A leucine on a helix near the target's N terminus anchors this site, touched by both the first and third helices of a 77-residue minibinder. The target is Cys-tRNA(Pro)/Cys-tRNA(Cys) deacylase from Alphaproteobacteria. No experiment backs the structures or binding outcomes here; all are computed predictions.

Target sequence: MQDTSATLTLDALGISYERHVYDYDPSAGKLGVAAAAALGLSPDHVLKTLMVQIDGRPACVVLPADRELDFARVAQAFGGRKAKMLSRPDAEQRTGYRIGGVSPFGQRSAVPTAFEQCGMDGPPVVINGGHQGLLIELSPQDALTATGGLVADLVKPL

Starting binder: MSDDERRRLIDEALLELADQIREKHEMFPEWRNREEKRLLRQLRRARADGDVEEVRRLVRQLMAVWAERFRRRRRAR

The two are predicted to dock like this:
């Protein structure tokens, strides 16, 4: 059993979750989609965790692995003007996780967090557990409370 | 790892989460309401006192407030 900052945080909150362990492939194109495929899970509620910056301030966004961010919507969700991806080195430094293992739970430093609404519509969500090769499955409501997160439109329209 | 060692790590994670909750809400004050402000003041005191059980209780109360905020947003659609 692997303890990460994310799982310790969920344990501290008394939140139930299920662990999913898979063979991590760093050469895969879309890591969240590859993880869903490796586990035989539908990508609809397998979410990816991305670090962004809003007017220079870091933030965390969580969205279905097969969707793309709309940066104008991301900026609006956080009450800012301009959003873009945080660099990979900055994301690792600020979260305490390695790329491919970034979780919205238990990050090293506090950042505002938003979840894409279409991934939060009822069924359990599958989110990175804070280590490459580890996902966790939990209720959308528990994911929001564990992060103090908000729900918003973050993704490009279909 | 022993059960006692793991419990210590969980308690440390809880205390760190309490610190981060306070910092996060300072970043987005428009998301706080009156009940959250009261709970955050109590959480700050409990954290300073090292009262792990009170910190746990208050964090769980904050979770409930956040869960209700999520439900209200869904109904308003």
């Amino acid at each position: 059993m692997q303890d990460t900052s994310a799982t310790l945080t969920l344990d501290a909150l008394g939140i139930s979750y299920e662990r999913h362990v898979y063979d991590y492939d760093p050469s895969a194109g879309k890591l969240g989609v590859a993880a869903a495929a490796a586990l035989g899970l539908s990508p609809d509620h397998v979410l990816k965790t991305l670090m962004v910056q809003i007017d220079g301030r870091p933030a965390c966004v969580v969205l279905p692995a097969d969707r793309e961010l709309d940066f104008a919507r991301v900026a609006q969700a956080f009450g800012g003007r301009k959003a873009k991806m945080l660099s990979r080195p900055d994301a690792e430094q600020r979260t305490g996780y390695r790329i491919g293992g970034v979780s919205p739970f238990g990050q090293r430093s506090a950042v505002p967090t938003a979840f894409e609404q279409c991934g939060m519509d009822g069924p359990p969500v599958v989110i990175n557990g804070g280590h490459q090769g580890l996902l966790i499955e939990l209720s959308p409501q528990d994911a929001l409370t564990a992060t103090g997160g908000l729900v918003a439109d973050l993704v490009k329209p279909l | 790892m022993s059960d006692d060692e793991r419990r210590r790590l969980i308690d440390e994670a809880l205390l760190e989460l309490a610190d981060q909750i306070r910092e996060k809400h300072e970043m987005f004050p428009e998301w706080r309401n009156r009940e959250e402000k009261r709970l955050l003041r109590q959480l700050r005191r409990a954290r300073a006192d090292g009262d792990v059980e009170e910190v746990r209780r208050l964090v769980r109360q904050l979770m409930a407030v956040w869960a209700e905020r999520f439900r209200r947003r869904r109904r308003a659609r």

That leucine is target Leu13. Every substitution is made in the binder and judged against the working design, the best version so far.

## Step 1: Position 20

Gln20 hydrogen-bonds to the backbone of target Gln107 and Arg108 and rests against Ala110. If glutamine 20 to asparagine were the only difference, would binding remain the same?

Prediction: Yes, about the same.

The shorter amide loses Gln107 but keeps Arg108 and Ala110. New contacts elsewhere, including a salt bridge from binder Glu30 to target Arg57, may compensate. Gln20 stays.

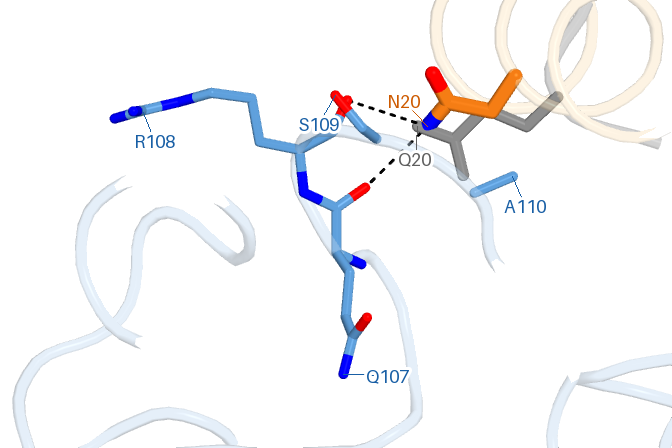
Glutamine 20 to asparagine beside target Gln107 to Ala110, with the old side chain gray, the new one orange and target residues blue. The close-ups each come from a single predicted structure, whose polar contacts are dashed; only those that persist from model to model count as bonds in the text.

## Step 2: Positions 27 and 56

Met27 lies against target Pro112, while Arg56 grazes target Ala12. Might methionine 27 to glutamine with arginine 56 to tryptophan bind more poorly?

Prediction: Yes, poorer binding is expected.

No reliable bound arrangement emerges, so contacts cannot explain the decline. The pair is dropped.

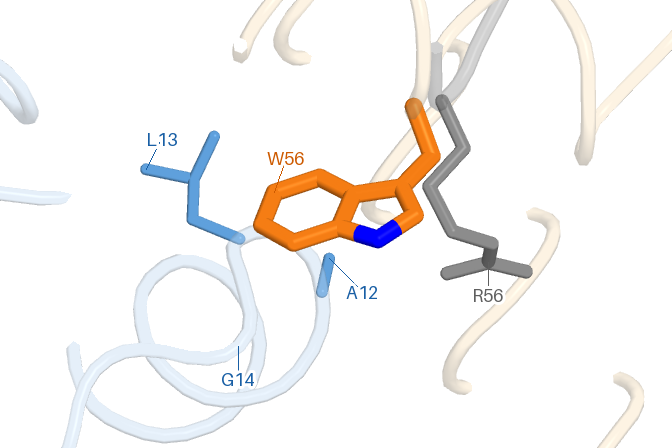
Arginine 56 to tryptophan, overlaid on the earlier pose near target Ala12, Leu13 and Gly14.

## Step 3: Positions 17 and 56

Leu17 contacts target Thr9 and Leu13, and Arg56 skims target Ala12. What does leucine 17 to valine, with arginine 56 to valine, do to the strength of the complex?

Prediction: It weakens it greatly.

The variant cannot be placed with confidence and is set aside. Valine may be too short at 17, though either substitution could be responsible.

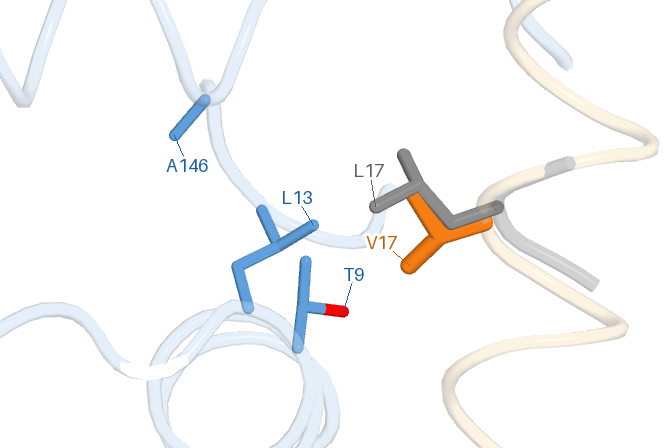
Leucine 17 to valine near target Thr9, Leu13 and Ala146.

## Step 4: Positions 63 and 67

On helix 3, Met63 nestles against target Leu13, Ile15 and Thr145, while Ala67 brushes target Gln141 and Thr145. How does methionine 63 to alanine, with alanine 67 to leucine, fare against the working design?

Prediction: It fares far worse.

The bound geometry is uncertain. A gap at 63 or crowding at 67 is plausible, and neither substitution is kept.

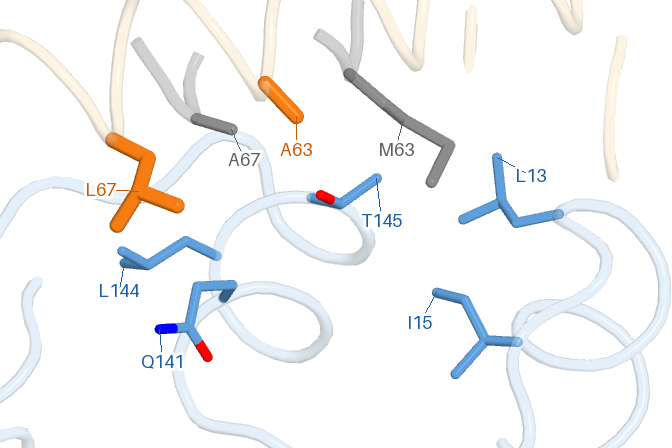
Methionine 63 to alanine and alanine 67 to leucine near target Leu13, Ile15, Gln141 and Thr145.

## Step 5: Positions 17 and 70

Leu17 meets target Thr9 and Leu13; Phe70 meets target Leu144 and Val151. Would leucine 17 to phenylalanine, with phenylalanine 70 to valine, be worth keeping?

Prediction: Yes, binding improves greatly.

Phe17 spans target Leu13 and Ala146, while Val70 retains target Leu144. The ring at 17 may fill the space between target helices better, although this step alone cannot divide the credit. Both enter the working design.

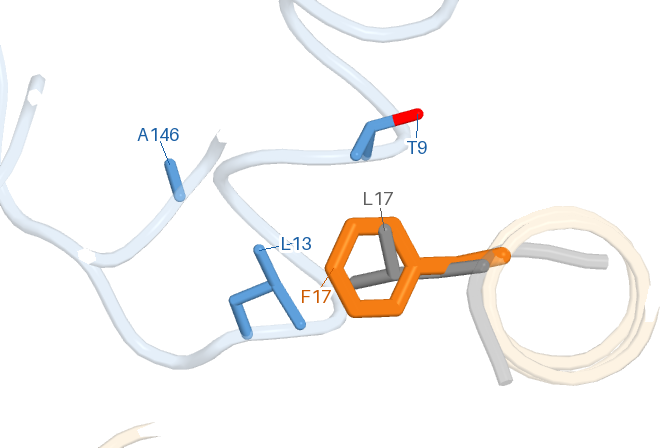
Leucine 17 to phenylalanine near target Thr9, Leu13 and Ala146.

## Step 6: Positions 31 and 69

Loop residue Trp31 now touches target Arg57, Phe78 and Pro112 and hydrogen-bonds to the Phe78 backbone. Arg69 only skirts target Gly148 and Gly149. Is tryptophan 31 to threonine, with arginine 69 to lysine, affinity-enhancing, affinity-reducing or affinity-neutral?

Prediction: Affinity-enhancing.

Neither new residue makes lasting target contact, but binder Met27 gains target Ala110, Val111 and Pro112. Perhaps the end of helix 1 settles more closely. Both substitutions carry forward.

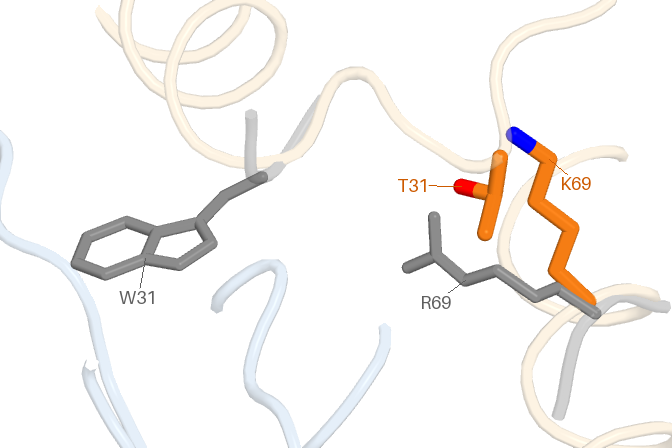
Tryptophan 31 to threonine and arginine 69 to lysine, with the old binder overlaid on the new pose and no target residue near enough to draw.

## Step 7: Positions 24 and 28

Lys24 lies along target Ala110 and hydrogen-bonds to the Thr147 backbone; Phe28 touches target Pro112 and Leu150. With lysine 24 to phenylalanine and phenylalanine 28 to leucine, would binding remain the same?

Prediction: No, it would decrease sharply.

No dependable structure results, and the pair is dropped. Phenylalanine cannot supply lysine's hydrogen bond, which may matter, as may losing the ring at 28.

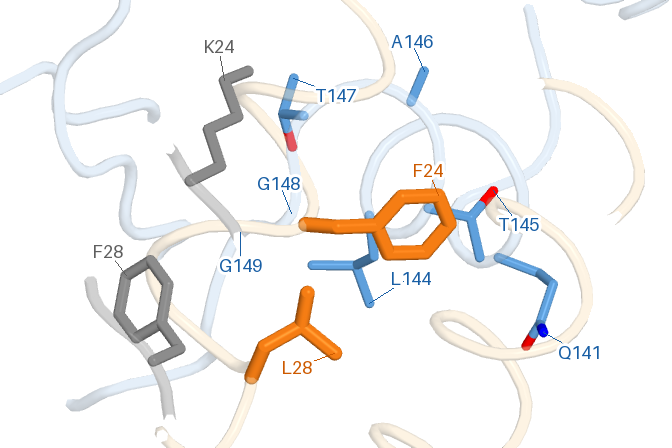
Lysine 24 to phenylalanine and phenylalanine 28 to leucine, overlaid on the earlier pose with target Gln141 and Leu144 to Gly149.

## Step 8: Position 20

Gln20 still bonds to the backbone of target Gln107 and Arg108, and now touches Ser109 as well as Ala110. Might glutamine 20 to asparagine bind more poorly in this background?

Prediction: Yes, poorer binding is expected.

Asn20 keeps only target Ala110, and binder Met27 loses target Ala110 and Val111. Unlike in step 1, the shorter amide apparently cannot reach the backbone at all. Gln20 stays.

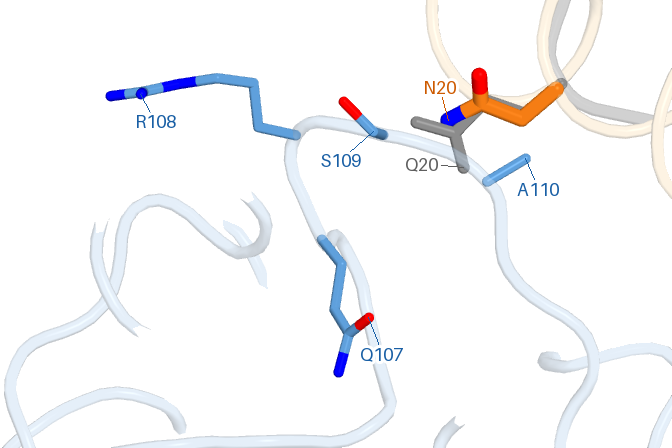
Glutamine 20 to asparagine beside target Gln107, Arg108, Ser109 and Ala110.

## Step 9: Positions 24 and 48

Lys24 engages target Ala110 and the Thr147 backbone, while Ala48, on helix 2, has no persistent target partner. What does lysine 24 to glutamine, with alanine 48 to arginine, do to the complex?

Prediction: It weakens it.

Gln24 switches to target Val111, touching it and bonding to its backbone; Arg48 stays uninvolved. Binder Gln20 and Met27 also lose contacts, suggesting that helix 1 sits less well. Neither substitution is kept.

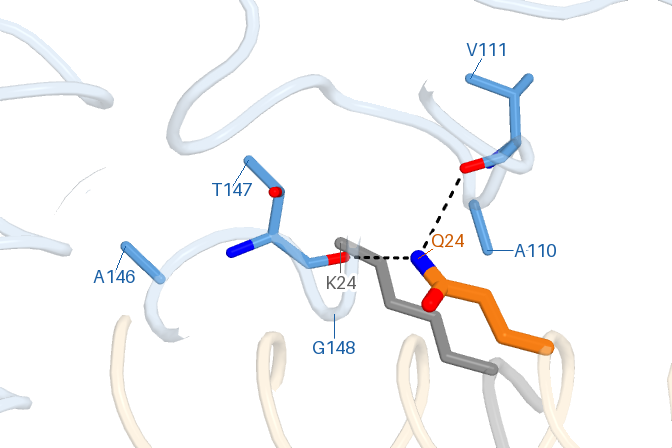
Lysine 24 to glutamine near target Ala110, Val111 and Thr147.

## Step 10: Positions 13 and 70

Ala13 sits against target Leu8, and Val70 against target Gln141 and Leu144. How does alanine 13 to valine, with valine 70 to glutamate, fare?

Prediction: It fares far worse.

Val13 adds target Thr9, while Glu70 shifts to target Leu150 and bonds to the Val151 backbone. Crowding at 13 or a charge on a nonpolar patch may outweigh these new contacts. The working design stands.

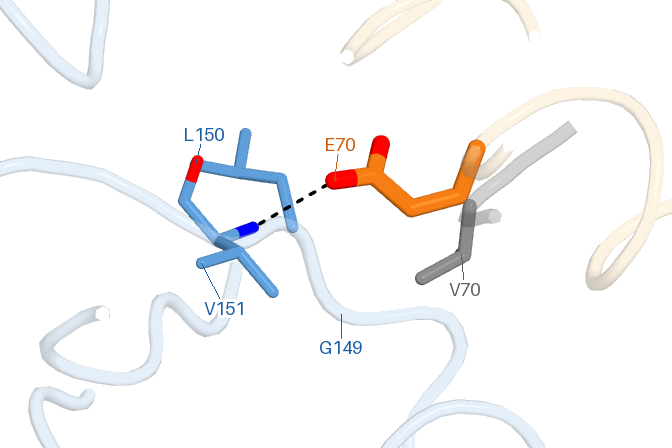
Valine 70 to glutamate near target Gly149, Leu150 and Val151, with the old binder overlaid on the new pose.

## Step 11: Position 70

Val70 touches target Gln141 and Leu144. Would valine 70 to phenylalanine be worth keeping?

Prediction: Yes, binding improves.

The ring also reaches target Pro140 and Val151, probably covering the patch more fully, and binder Arg71 gains a hydrogen bond to target Gln141. Phe70 returns to the working design. This suggests that Phe17 drives the gain in step 5.

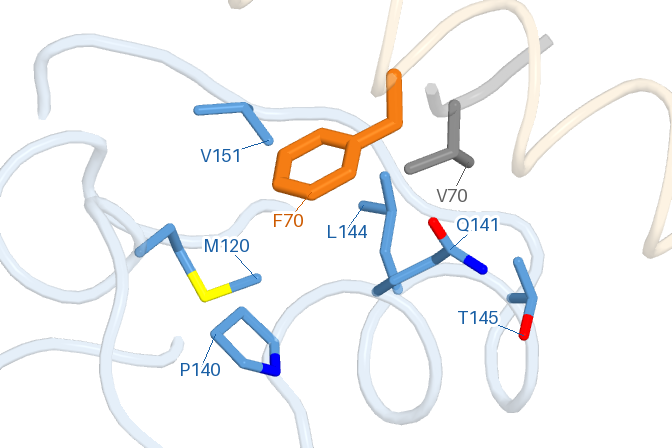
Valine 70 to phenylalanine among target Pro140, Gln141, Leu144 and Val151.

## Step 12: Positions 24 and 60

Lys24 touches target Ala110 and Val111 and bonds to the Thr147 backbone; Arg60 bonds to the backbone of target Leu13. Is lysine 24 to tyrosine, with arginine 60 to histidine, affinity-enhancing, affinity-reducing or affinity-neutral?

Prediction: Strongly affinity-reducing.

The binder's placement is unresolved, and the pair is discarded. Rings may be poor substitutes for long, flexible donors reaching toward backbone oxygens.

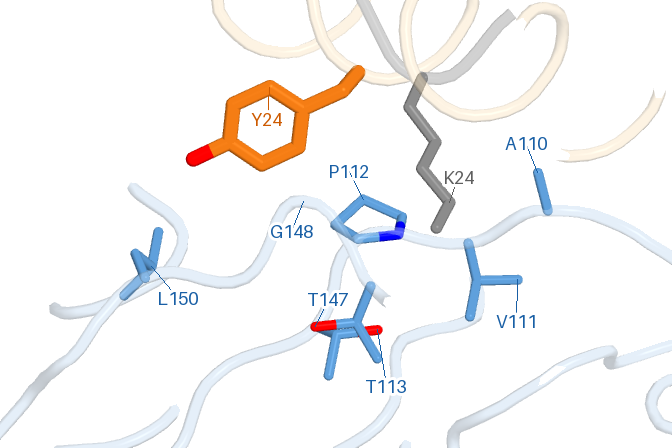
Lysine 24 to tyrosine near target Ala110, Val111, Pro112 and Thr147.

## Step 13: Positions 20 and 63

Gln20 bonds to the backbone of target Gln107 and Arg108, and Met63 contacts target Leu13, Ile15 and Thr145. With glutamine 20 to valine and methionine 63 to phenylalanine, would binding remain the same?

Prediction: No, it would fall steeply.

Val20 touches only target Ala110, while Phe63 keeps methionine's partners. Lost hydrogen bonds or an ill-fitting ring could each contribute. Neither is adopted.

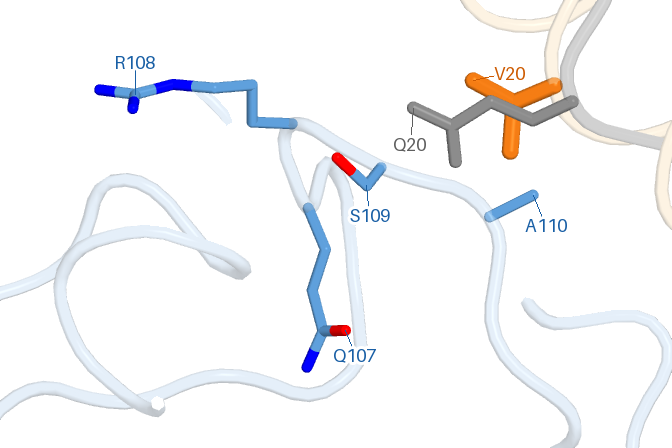
Glutamine 20 to valine beside target Gln107 to Ala110.

## Step 14: Position 63

Met63 lies among target Leu13, Ile15 and Thr145. Might methionine 63 to isoleucine bind more poorly?

Prediction: Yes, much poorer binding is expected.

Ile63 misses target Ile15, binder Arg60 loses its bond to target Leu13, and binder Trp66 leaves target Gly148. This spot seems to need methionine's reach and flexibility as well as its nonpolar character. Met63 stays.

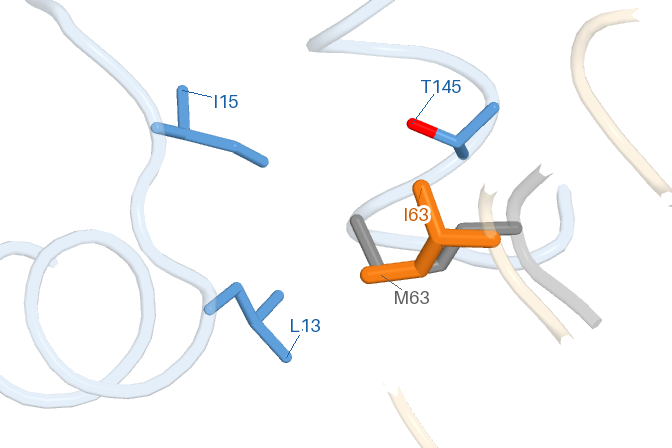
Methionine 63 to isoleucine among target Leu13, Ile15 and Thr145.

## Step 15: Positions 70 and 74

Phe70 covers target Pro140, Gln141, Leu144 and Val151, while Arg74 grazes target Met120 to Gly122. What does phenylalanine 70 to serine, with arginine 74 to lysine, do to the complex?

Prediction: It weakens it.

Both new residues merely brush target Gln141. Lost ring packing is a likely cause, in line with step 11, though Lys74 may contribute. The pair is dropped.

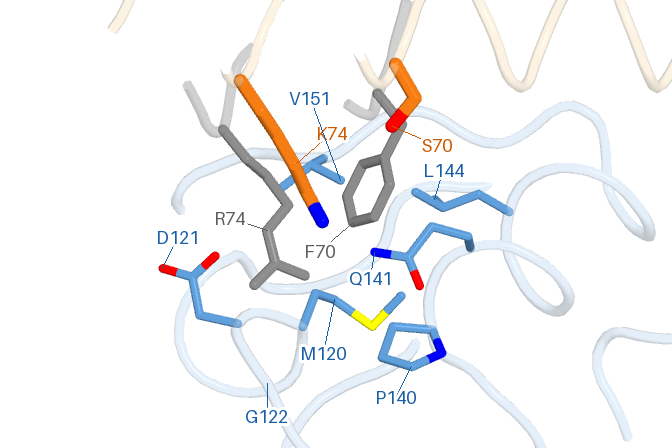
Phenylalanine 70 to serine and arginine 74 to lysine near target Asp121, Pro140, Gln141, Leu144 and Val151.

## Step 16: Positions 13 and 74

Ala13 rests on target Leu8, and Arg74 lightly meets target Met120 to Gly122. How does alanine 13 to tryptophan, with arginine 74 to threonine, fare?

Prediction: It fares far worse.

There is no trustworthy bound structure to inspect. Tryptophan may not fit at 13, but its effect is not isolated. Neither substitution is kept.

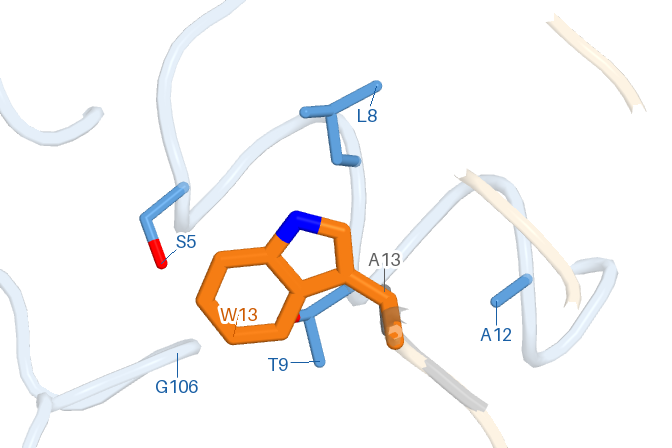
Alanine 13 to tryptophan near target Ser5, Leu8, Thr9 and Ala12.

## Step 17: Position 27

Met27 leans on target Ala110. Would methionine 27 to glutamate be worth keeping?

Prediction: No, binding declines.

Glu27 forms a salt bridge with target Arg57, but binder Phe28 loses target Phe78, and binder Arg73 loses target Gln117 and Val151. The charge pair apparently fails to repay those losses. Met27 stays.

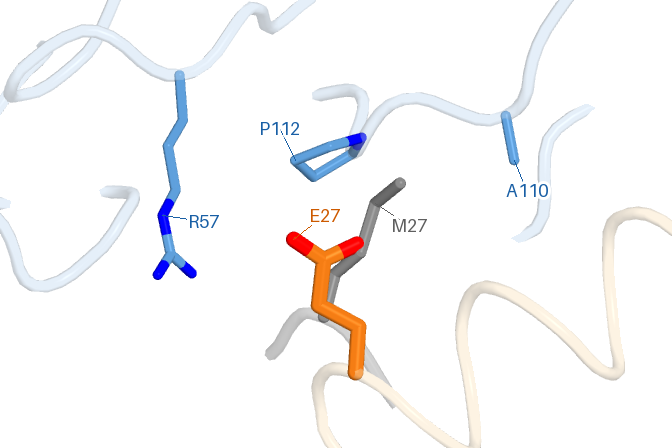
Methionine 27 to glutamate near target Arg57, Ala110 and Pro112.

## What this target wants

The best design overall comes from step 11 and is predicted to bind far better than the start. It carries leucine 17 to phenylalanine, tryptophan 31 to threonine and arginine 69 to lysine.

Final binder: MSDDERRRLIDEALLEFADQIREKHEMFPETRNREEKRLLRQLRRARADGDVEEVRRLVRQLMAVWAEKFRRRRRAR

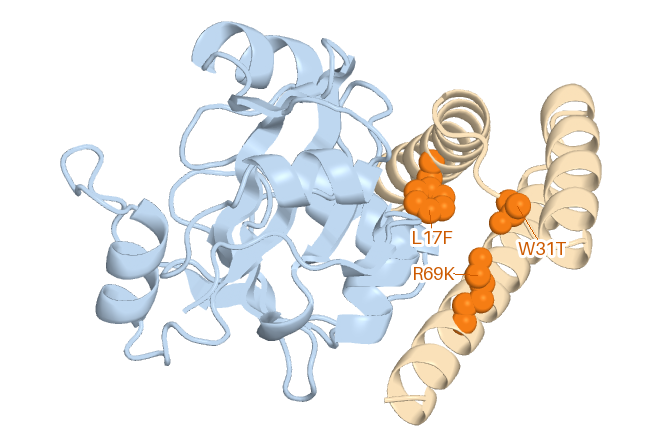
The final complex, with the target pale blue, the binder pale orange and side chains that differ from the start as orange spheres.

The predictions favor a closely fitted nonpolar core: binder Phe17 across target Leu13 and Ala146, flexible Met63 reaching target Leu13, Ile15 and Thr145, and aromatic Phe70 over the patch around target Leu144 and Val151. Beside that core, they favor long hydrogen-bonding side chains, binder Gln20, Lys24 and Arg60, that reach the target's backbone. Binder Met27 and Phe28 add nonpolar contact at the edge, and Arg6, never varied, pairs with target Asp3 and Asp11. A large ring at binder position 31 appears unnecessary.

Single substitutions in the binder argue against isoleucine at 63, valine at 70, glutamate at 27 and, in the later background, a shorter amide at 20. Paired substitutions suggest, less certainly, keeping position 13 small and avoiding a short side chain at 17 or a ring at 24. The predictions favor a new hydrogen bond or salt bridge only when the surrounding fit survives.